Designing a minibinder against CarD

The target is the bacterial RNA polymerase-binding transcription factor CarD.

Target sequence: MAVYPAHGVGLIEAIESQTIGGVDQSFYVMRILDNDMTIMIPTANSDNVGLRAIISADEVDKVITILKERDITITPQTWNRRYRDYMDKIKTGSVFEVSVVLRDLYLLRADKDLSYGERKMLDTAKNLLIKEISLAKEIDEQEVELQIEEIFS

Starting binder: NERDREFLRAMVPILIEGLGISKEEIRERAKYKILYPPLGEITANDFKALFREFLGPDDLDPDDLSPEEVNEQVVFFLSGDPLLEDILNE

Computed backbone of the complex, before any changes:
């Protein structure tokens, strides 16, 4: 199991070689679990795209701690600035940065009606976390979603 | 919500007319989160105007986003949304 930033959790099914422009290259063949899409990632570029292993159960505890943090000030921002800030965090490939995004958006939702873009960003971050936590702890996604919602209830 | 649907509905013709691509290509790129071909300045400006209308006030400088950044936001908005399938079937 591996995580591809912004796309989520996938299963590396194979390593394949192809000759491109007379040069042999090897690729991870990865199936994204969310949409059953298959992608090919050059093995030479895996670090550059932020490919990583799924988190441990201990790291899930850290995610939960981040989601529960409340000593946070959320300032109003334009959509362009919020998109940049949050997408930069999601693109790091760090589950902890995704947790910060989700926490901030849930807290913002308590104070105002979220815009369409903000709601979509919240759903994106939530689905990324649900998928990874479900696999890391071997519990149903529906149960993970309920636990997350309870943190912010 | 109807405003969200109108936003997504308005994005589709900008892609078709600006890039000359089909609804099926839009569906495929949304499913796989594939960036569109580089947006020309006119097409990127059409999206910026749409974003100002539907996402609330931007910074006072509408040139804040490059065409590449606009392309990323277009993919973001179209990807994984069940409303898009309904809109493409209209």
């Amino acid at each position: 199991m591996a995580v591809y930033p912004a796309h989520g959790v996938g299963l590396i099914e194979a390593i394949e070689s192809q000759t491109i422009g007379g040069v042999d290259q090897s690729f991870y063949v990865m199936r994204i679990l969310d949409n059953d899409m298959t992608i090919m990632i050059p093995t030479a570029n895996s670090d550059n795209v932020g490919l990583r292993a799924i988190i441990s159960a201990d790291e899930v505890d850290k995610v939960i701690t981040i989601l529960k943090e409340r000593d946070i000030t959320i300032t109003p921002q334009t959509w362009n600035r919020r998109y940049r800030d949050y997408m930069d965090k999601i693109k790091t490939g760090s589950v902890f940065e995704v947790s910060v995004v989700l926490r901030d958006l849930y807290l913002l939702r308590a104070d105002k009606d979220l815009s369409y873009g903000e709601r979509k960003m919240l759903d994106t971050a939530k689905n990324l976390l649900i998928k990874e936590i479900s696999l890391a702890k071997e519990i149903d996604e529906q149960e993970v979603e309920l636990q997350i919602e309870e943190i912010f209830s | 919500n109807e405003r969200d649907r109108e936003f997504l509905r308005a994005m589709v013709p900008i892609l078709i007319e600006g890039l000359g691509i089909s609804k099926e290509e839009i569906r495929e790129r949304a499913k796989y989160k594939i960036l569109y071909p580089p947006l020309g300045e006119i097409t990127a400006n059409d999206f910026k105007a749409l974003f100002r209308e539907f996402l609330g006030p931007d910074d006072l400088d509408p040139d804040d986003l490059s065409p590449e950044e606009v392309n990323e936001q277009v993919v973001f908005f179209l990807s994984g949304d069940p409303l898009l399938e309904d809109i493409l079937n209209e």

All structures and binding effects here are computed rather than measured, and they may be mistaken.

1. What does F76Y, in the binder's fourth helix, do to the starting design, our first template? Prediction: The candidate ranks worse. F76 lies against target W79, Y83, M87, K120 and M121, whereas tyrosine yields no reliable pose. This largely nonpolar patch may accommodate a hydroxyl poorly.

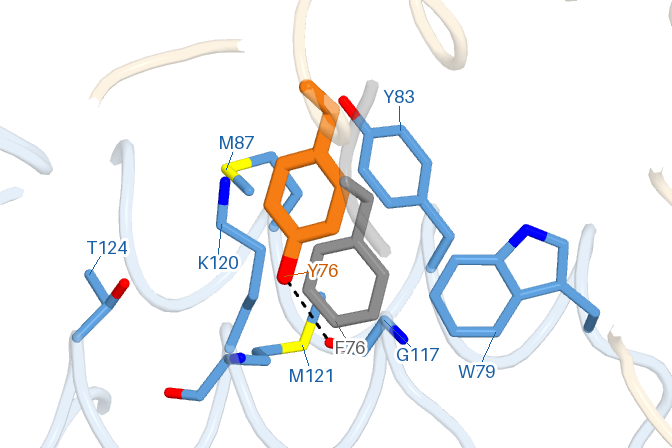
F76Y is shown near target W79, Y83 and M121, with the old side chain gray, the new one orange and target residues blue. Here and below, any dashes link polar atoms that lie close in one sampled model; a bond that most other predictions lack is treated as absent in the text.

2. How does F7W, in the first helix, fare? Prediction: It comes out far behind. Binder F7 rests on target Y116, and with tryptophan the complex cannot be placed confidently. The larger ring system may not fit there.

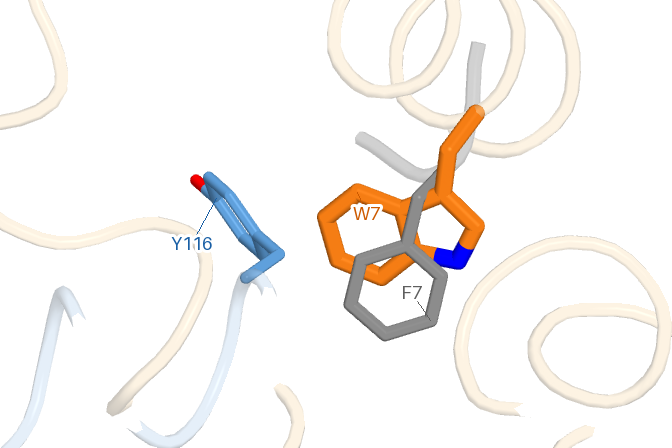
F7W is shown beside target Y116.

3. What follows from F77I, in the fourth helix? Prediction: Predicted affinity decreases sharply. Binder F77 packs against target W79, Y116 and G117 and makes a backbone hydrogen bond to K120. Isoleucine gives no dependable pose, perhaps because a short, branched chain cannot cover the same surface as a flat ring.

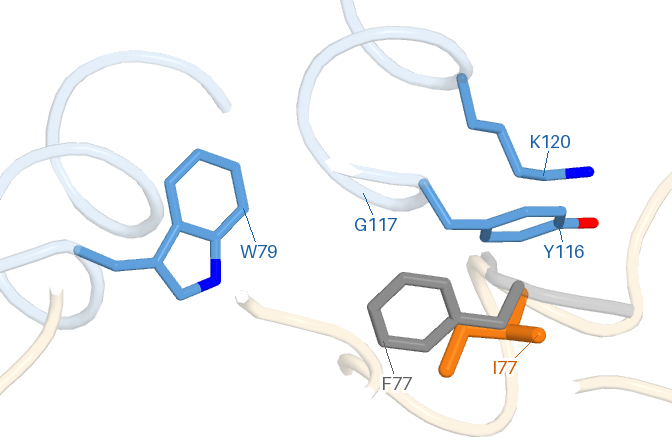
F77I is shown with target W79, Y116, G117 and K120.

4. What about the loop substitutions D64E and L65V, with E72M in the fourth helix? Prediction: The candidate ranks far worse. In the template, D64 grazes target R84, L65 leans on target N80, and E72 forms a salt bridge with target K91. Methionine cannot make that bridge, but with the new pose uncertain, no single substitution can be blamed.

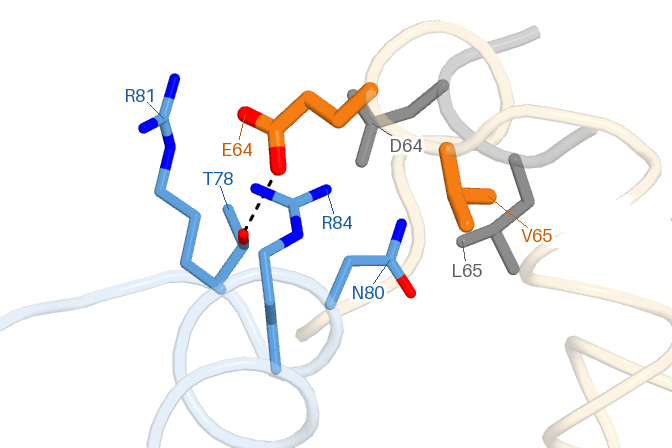
D64E and L65V are shown near target N80, R81 and R84.

5. How does Q73E, in the same helix, compare? Prediction: It is predicted to bind more weakly, and its pose is unreliable. Binder Q73 hydrogen-bonds to target W79 and packs against Y83. Glutamate has a similar shape, so the cost may come from placing a charge among aromatic rings.

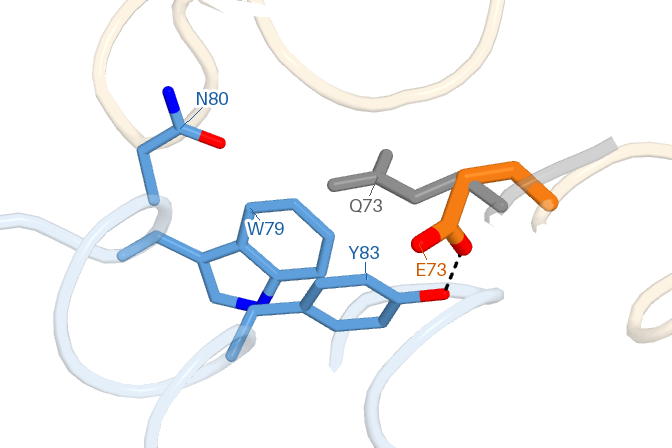
Q73E is shown with target W79, N80 and Y83.

6. What happens with N1Y, L65F and Q73A together? Prediction: They come out behind, with no trustworthy pose. Binder N1 only brushes target R119, while L65 meets target N80. Alanine at 73 cannot offer glutamine's hydrogen bond to target W79, which is one possible cause. The starting design remains the template.

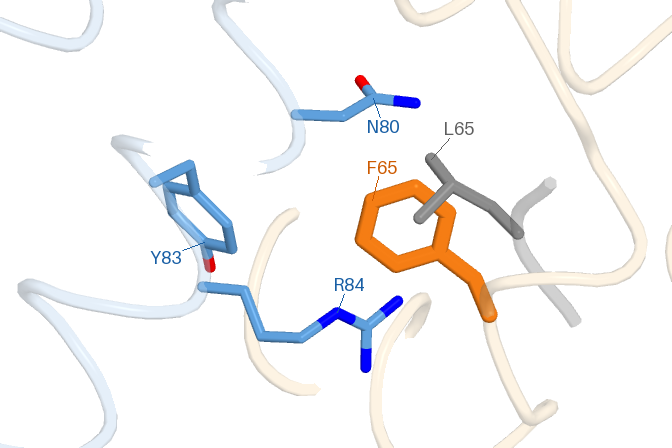
L65F is shown near target N80, Y83 and R84.

7. What does F77Y do? Prediction: It is predicted to bind more tightly and becomes the template. Y77 keeps the packing on target Y116 and G117 and the backbone bond to K120, and now packs on K120 instead of W79. Binder D59, L60 and D61 gain contacts with target G117, W79 and N80 respectively, while binder L55, L65 and Q73 lose contacts. Retaining the ring probably matters, though the gain may involve this wider rearrangement.

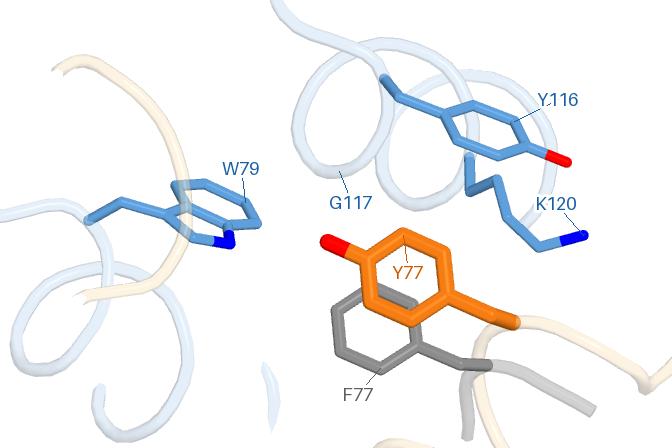
F77Y is shown with target W79, Y116, G117 and K120.

8. How do K31L and L55R, in the second and third helices, fare with the loop substitution D61G? Prediction: The candidate ranks worse. Binder position 31 loosens its contact with target N35, position 55 goes from skimming target Y116 to skimming N80, and position 61 loses its backbone bond to N80. The pose shifts, and binder Y77 loses its bond to target K120. Any of these could contribute.

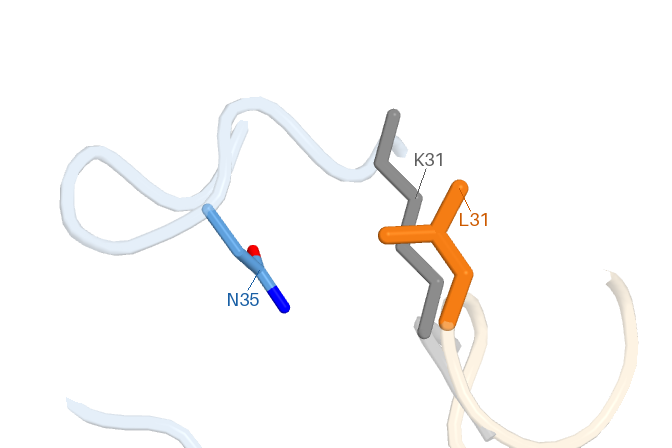
K31L is shown beside target N35.

9. What is the effect of D4V, in the first helix, with D59L and L60V in the loop? Prediction: The set is predicted to be very harmful, and no confident pose emerges. Binder D4 pairs with target R119 and touches Y116, D59 hydrogen-bonds to target S115, Y116 and G117, and L60 rests on target W79. Nonpolar replacements cannot supply the aspartates' polar interactions, a plausible source of the loss.

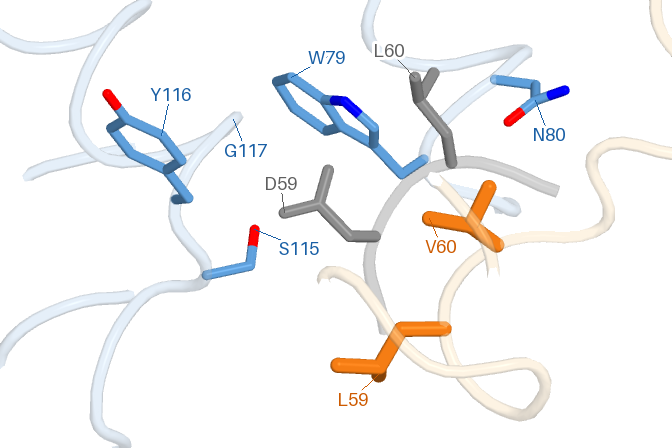
D59L and L60V, laid onto the template's pose, are shown near target W79, S115, Y116 and G117.

10. And K31R, D59N and E69A? Prediction: Predicted affinity decreases greatly, leaving the pose uncertain. Binder K31 contacts target N35, D59 bonds to the target's 115–117 stretch, and E69, in the fourth helix, pairs with target R84. Removing acidic groups beside an arginine-rich helix may be costly, although none of these substitutions is tested alone.

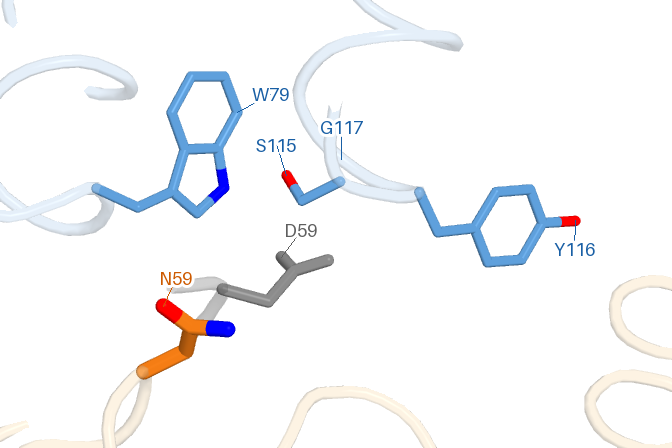
D59N, laid onto the template's pose, is shown with target W79, S115, Y116 and G117.

11. Where do L8F, in the first helix, and L60F, in the loop, leave the design? Prediction: It comes out far ahead and becomes the template. F8 packs on target Y116, which leucine only grazed, and position 60 moves from target W79 to N80. The pose shifts: binder D59 trades its bond with target G117 for a backbone bond with W79, binder D64 pairs with target R81, and binder Y32 leaves target M37. The broader rings may fill the interface better, but their contributions cannot be separated.

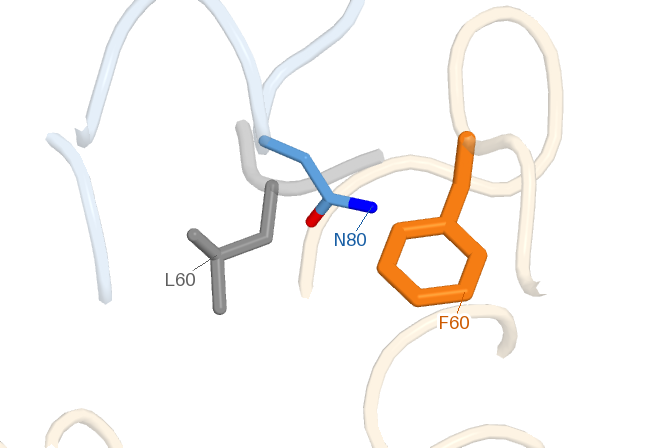
L60F is shown beside target N80, with the old binder laid onto the new pose.

12. What comes of L55N, Y77L and the loop substitution D81E? Prediction: The candidate is predicted to bind much more weakly. Binder position 55 stays marginal, and E81 keeps the hydrogen bond to target Y116 while adding a salt bridge to K120. L77, however, loses the hydrogen bond to target W79 that tyrosine makes in this template, along with packing on G117. Given F77I, the missing ring is the likeliest cause.

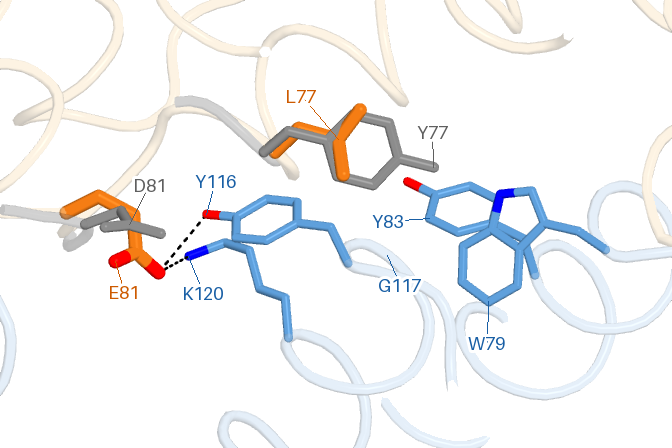
Y77L and D81E are shown near target W79, Y116, G117 and K120.

13. Does F54Y, in the third helix, change anything? Prediction: It is predicted to be harmless but no help, so the template stays. Either ring makes only glancing contact with target S115, presumably leaving the hydroxyl little to do.

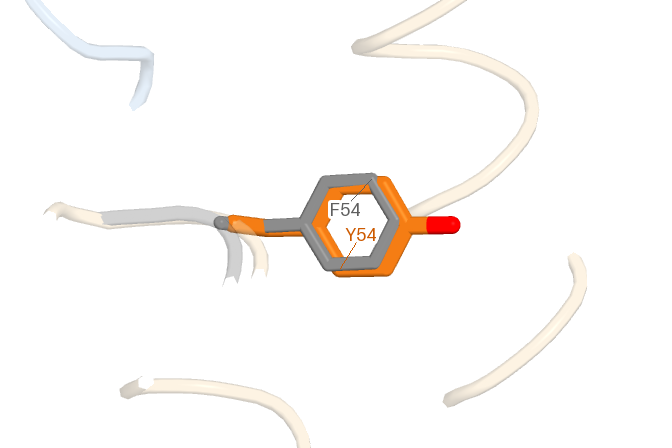
F54Y is shown with no target residue close enough to draw.

14. What about D46R, a charge reversal in that helix? Prediction: It ranks about level and is not kept. Neither residue has a lasting contact with the target, which may explain the tolerance. Elsewhere, binder F60 gains packing on target W79 while binder D64 loses its bridge to target R81.

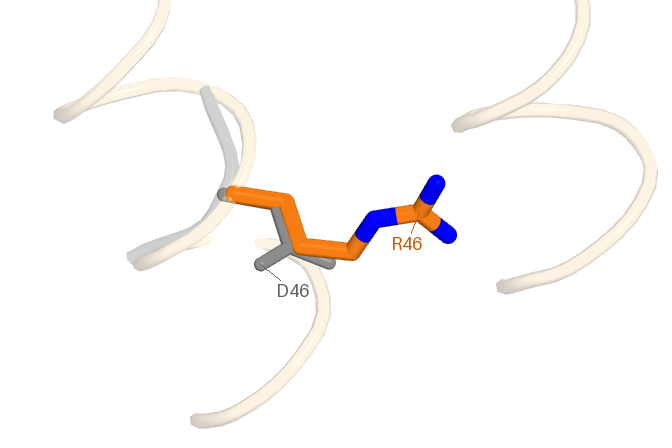
D46R is shown with no target residue within drawing range.

15. How do P13A in the first helix, L65I in the loop and V70I in the fourth helix fare? Prediction: Predicted affinity increases, and this candidate becomes the template. Binder positions 13 and 70 make no steady target contact before or after. I65 touches target N80 more lightly than leucine did, while binder D64 gains packing there. These contacts explain little, though replacing a proline could steady the first helix.

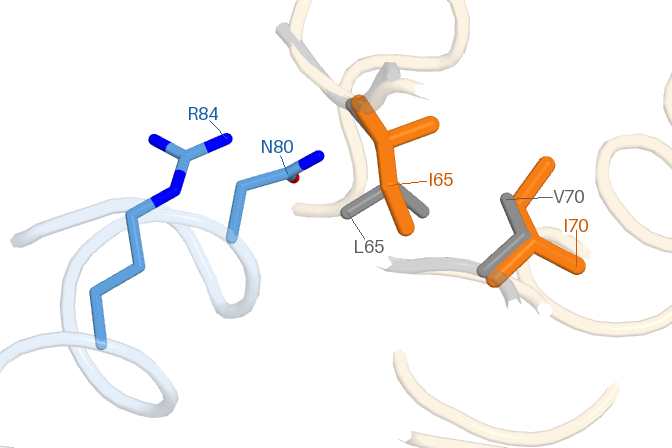
L65I and V70I are shown with target N80 and R84.

16. What do D4R and I65L do together? Prediction: They come out far behind. Binder R4 still touches target Y116 but loses the salt bridge to R119, and L65 only skims target R84. Binder F8 and Y77 also lose contacts with Y116. Since leucine at 65 served in earlier templates, setting a positive charge near R119 is the stronger suspect.

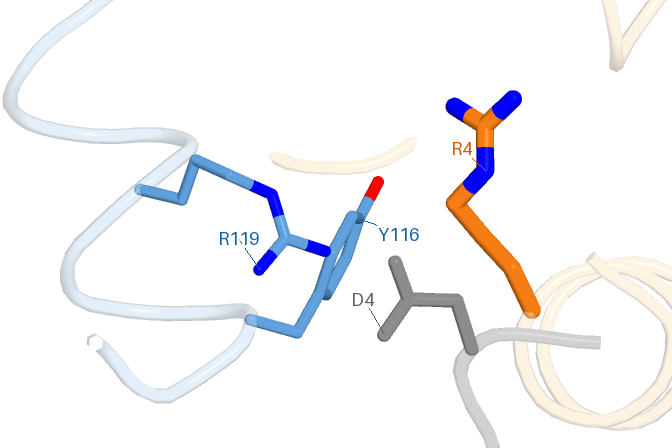
D4R is shown with target Y116 and R119.

17. How does the combination D64L, E72N and Y77I compare? Prediction: It ranks far worse. L64 gives up the aspartate's salt bridges to target R81 and R84 and its contacts with N80. I77 retains only packing on target Y116, while binder position 72 stays at the fringe of target Y83. Losing either the acid at 64 or the ring at 77 could account for the drop.

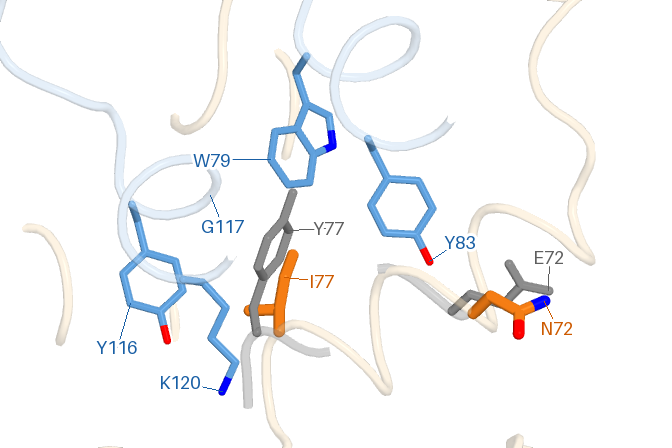
Y77I and E72N are shown near target W79, Y83, Y116 and K120.

18. What does N1Y do alone, at the binder's N-terminus? Prediction: It is predicted to be very harmful. Asparagine just brushes target R119, and tyrosine has no steady target contact. So small a change in contacts does not explain the result.

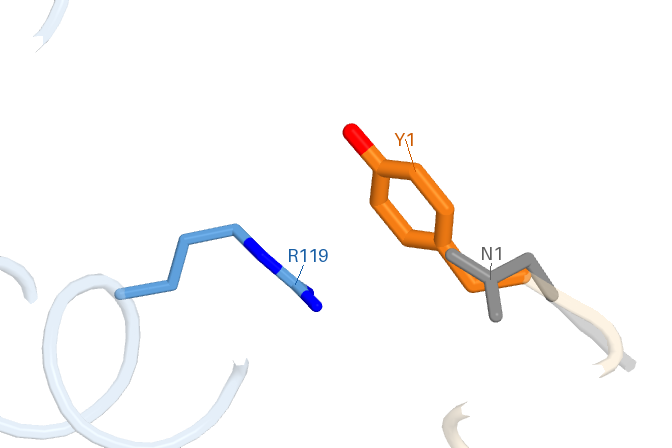
N1Y is shown with target R119.

The best design overall is candidate 15, which carries L8F, P13A, L60F, L65I, V70I and F77Y. It ranks far better than the starting design, and its predicted interface is confident.

Final binder: NERDREFFRAMVAILIEGLGISKEEIRERAKYKILYPPLGEITANDFKALFREFLGPDDFDPDDISPEEINEQVVFYLSGDPLLEDILNE

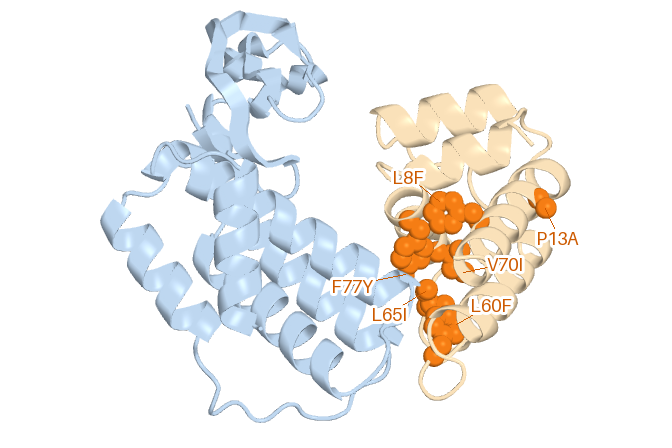
The whole final complex is shown with the target pale blue, the binder pale orange and the side chains that differ from the start as orange spheres.

The predictions favor a binder that covers two helical patches of CarD, W79 to R84 and Y116 to T124, with aromatic rings. Binder position 76 prefers phenylalanine to tyrosine against target Y83, K120 and M121. Position 77 does best with tyrosine, reaching target W79, Y116, G117 and K120. Binder F7 and F8 lie on target Y116, F60 on target N80, and the neutral Q73 on target Y83.

Around these rings, the predictions favor acids facing the target's arginines: binder D4 with R119, D59 with R82, D64 with R81 and R84, and E69 with R84. The evidence for these acids, and for F8 and F60, comes from combined substitutions. The predictions argue against aliphatic residues at binder position 77, tryptophan at 7, glutamate at 73, tyrosine at 1, and probably removing or reversing those acidic charges.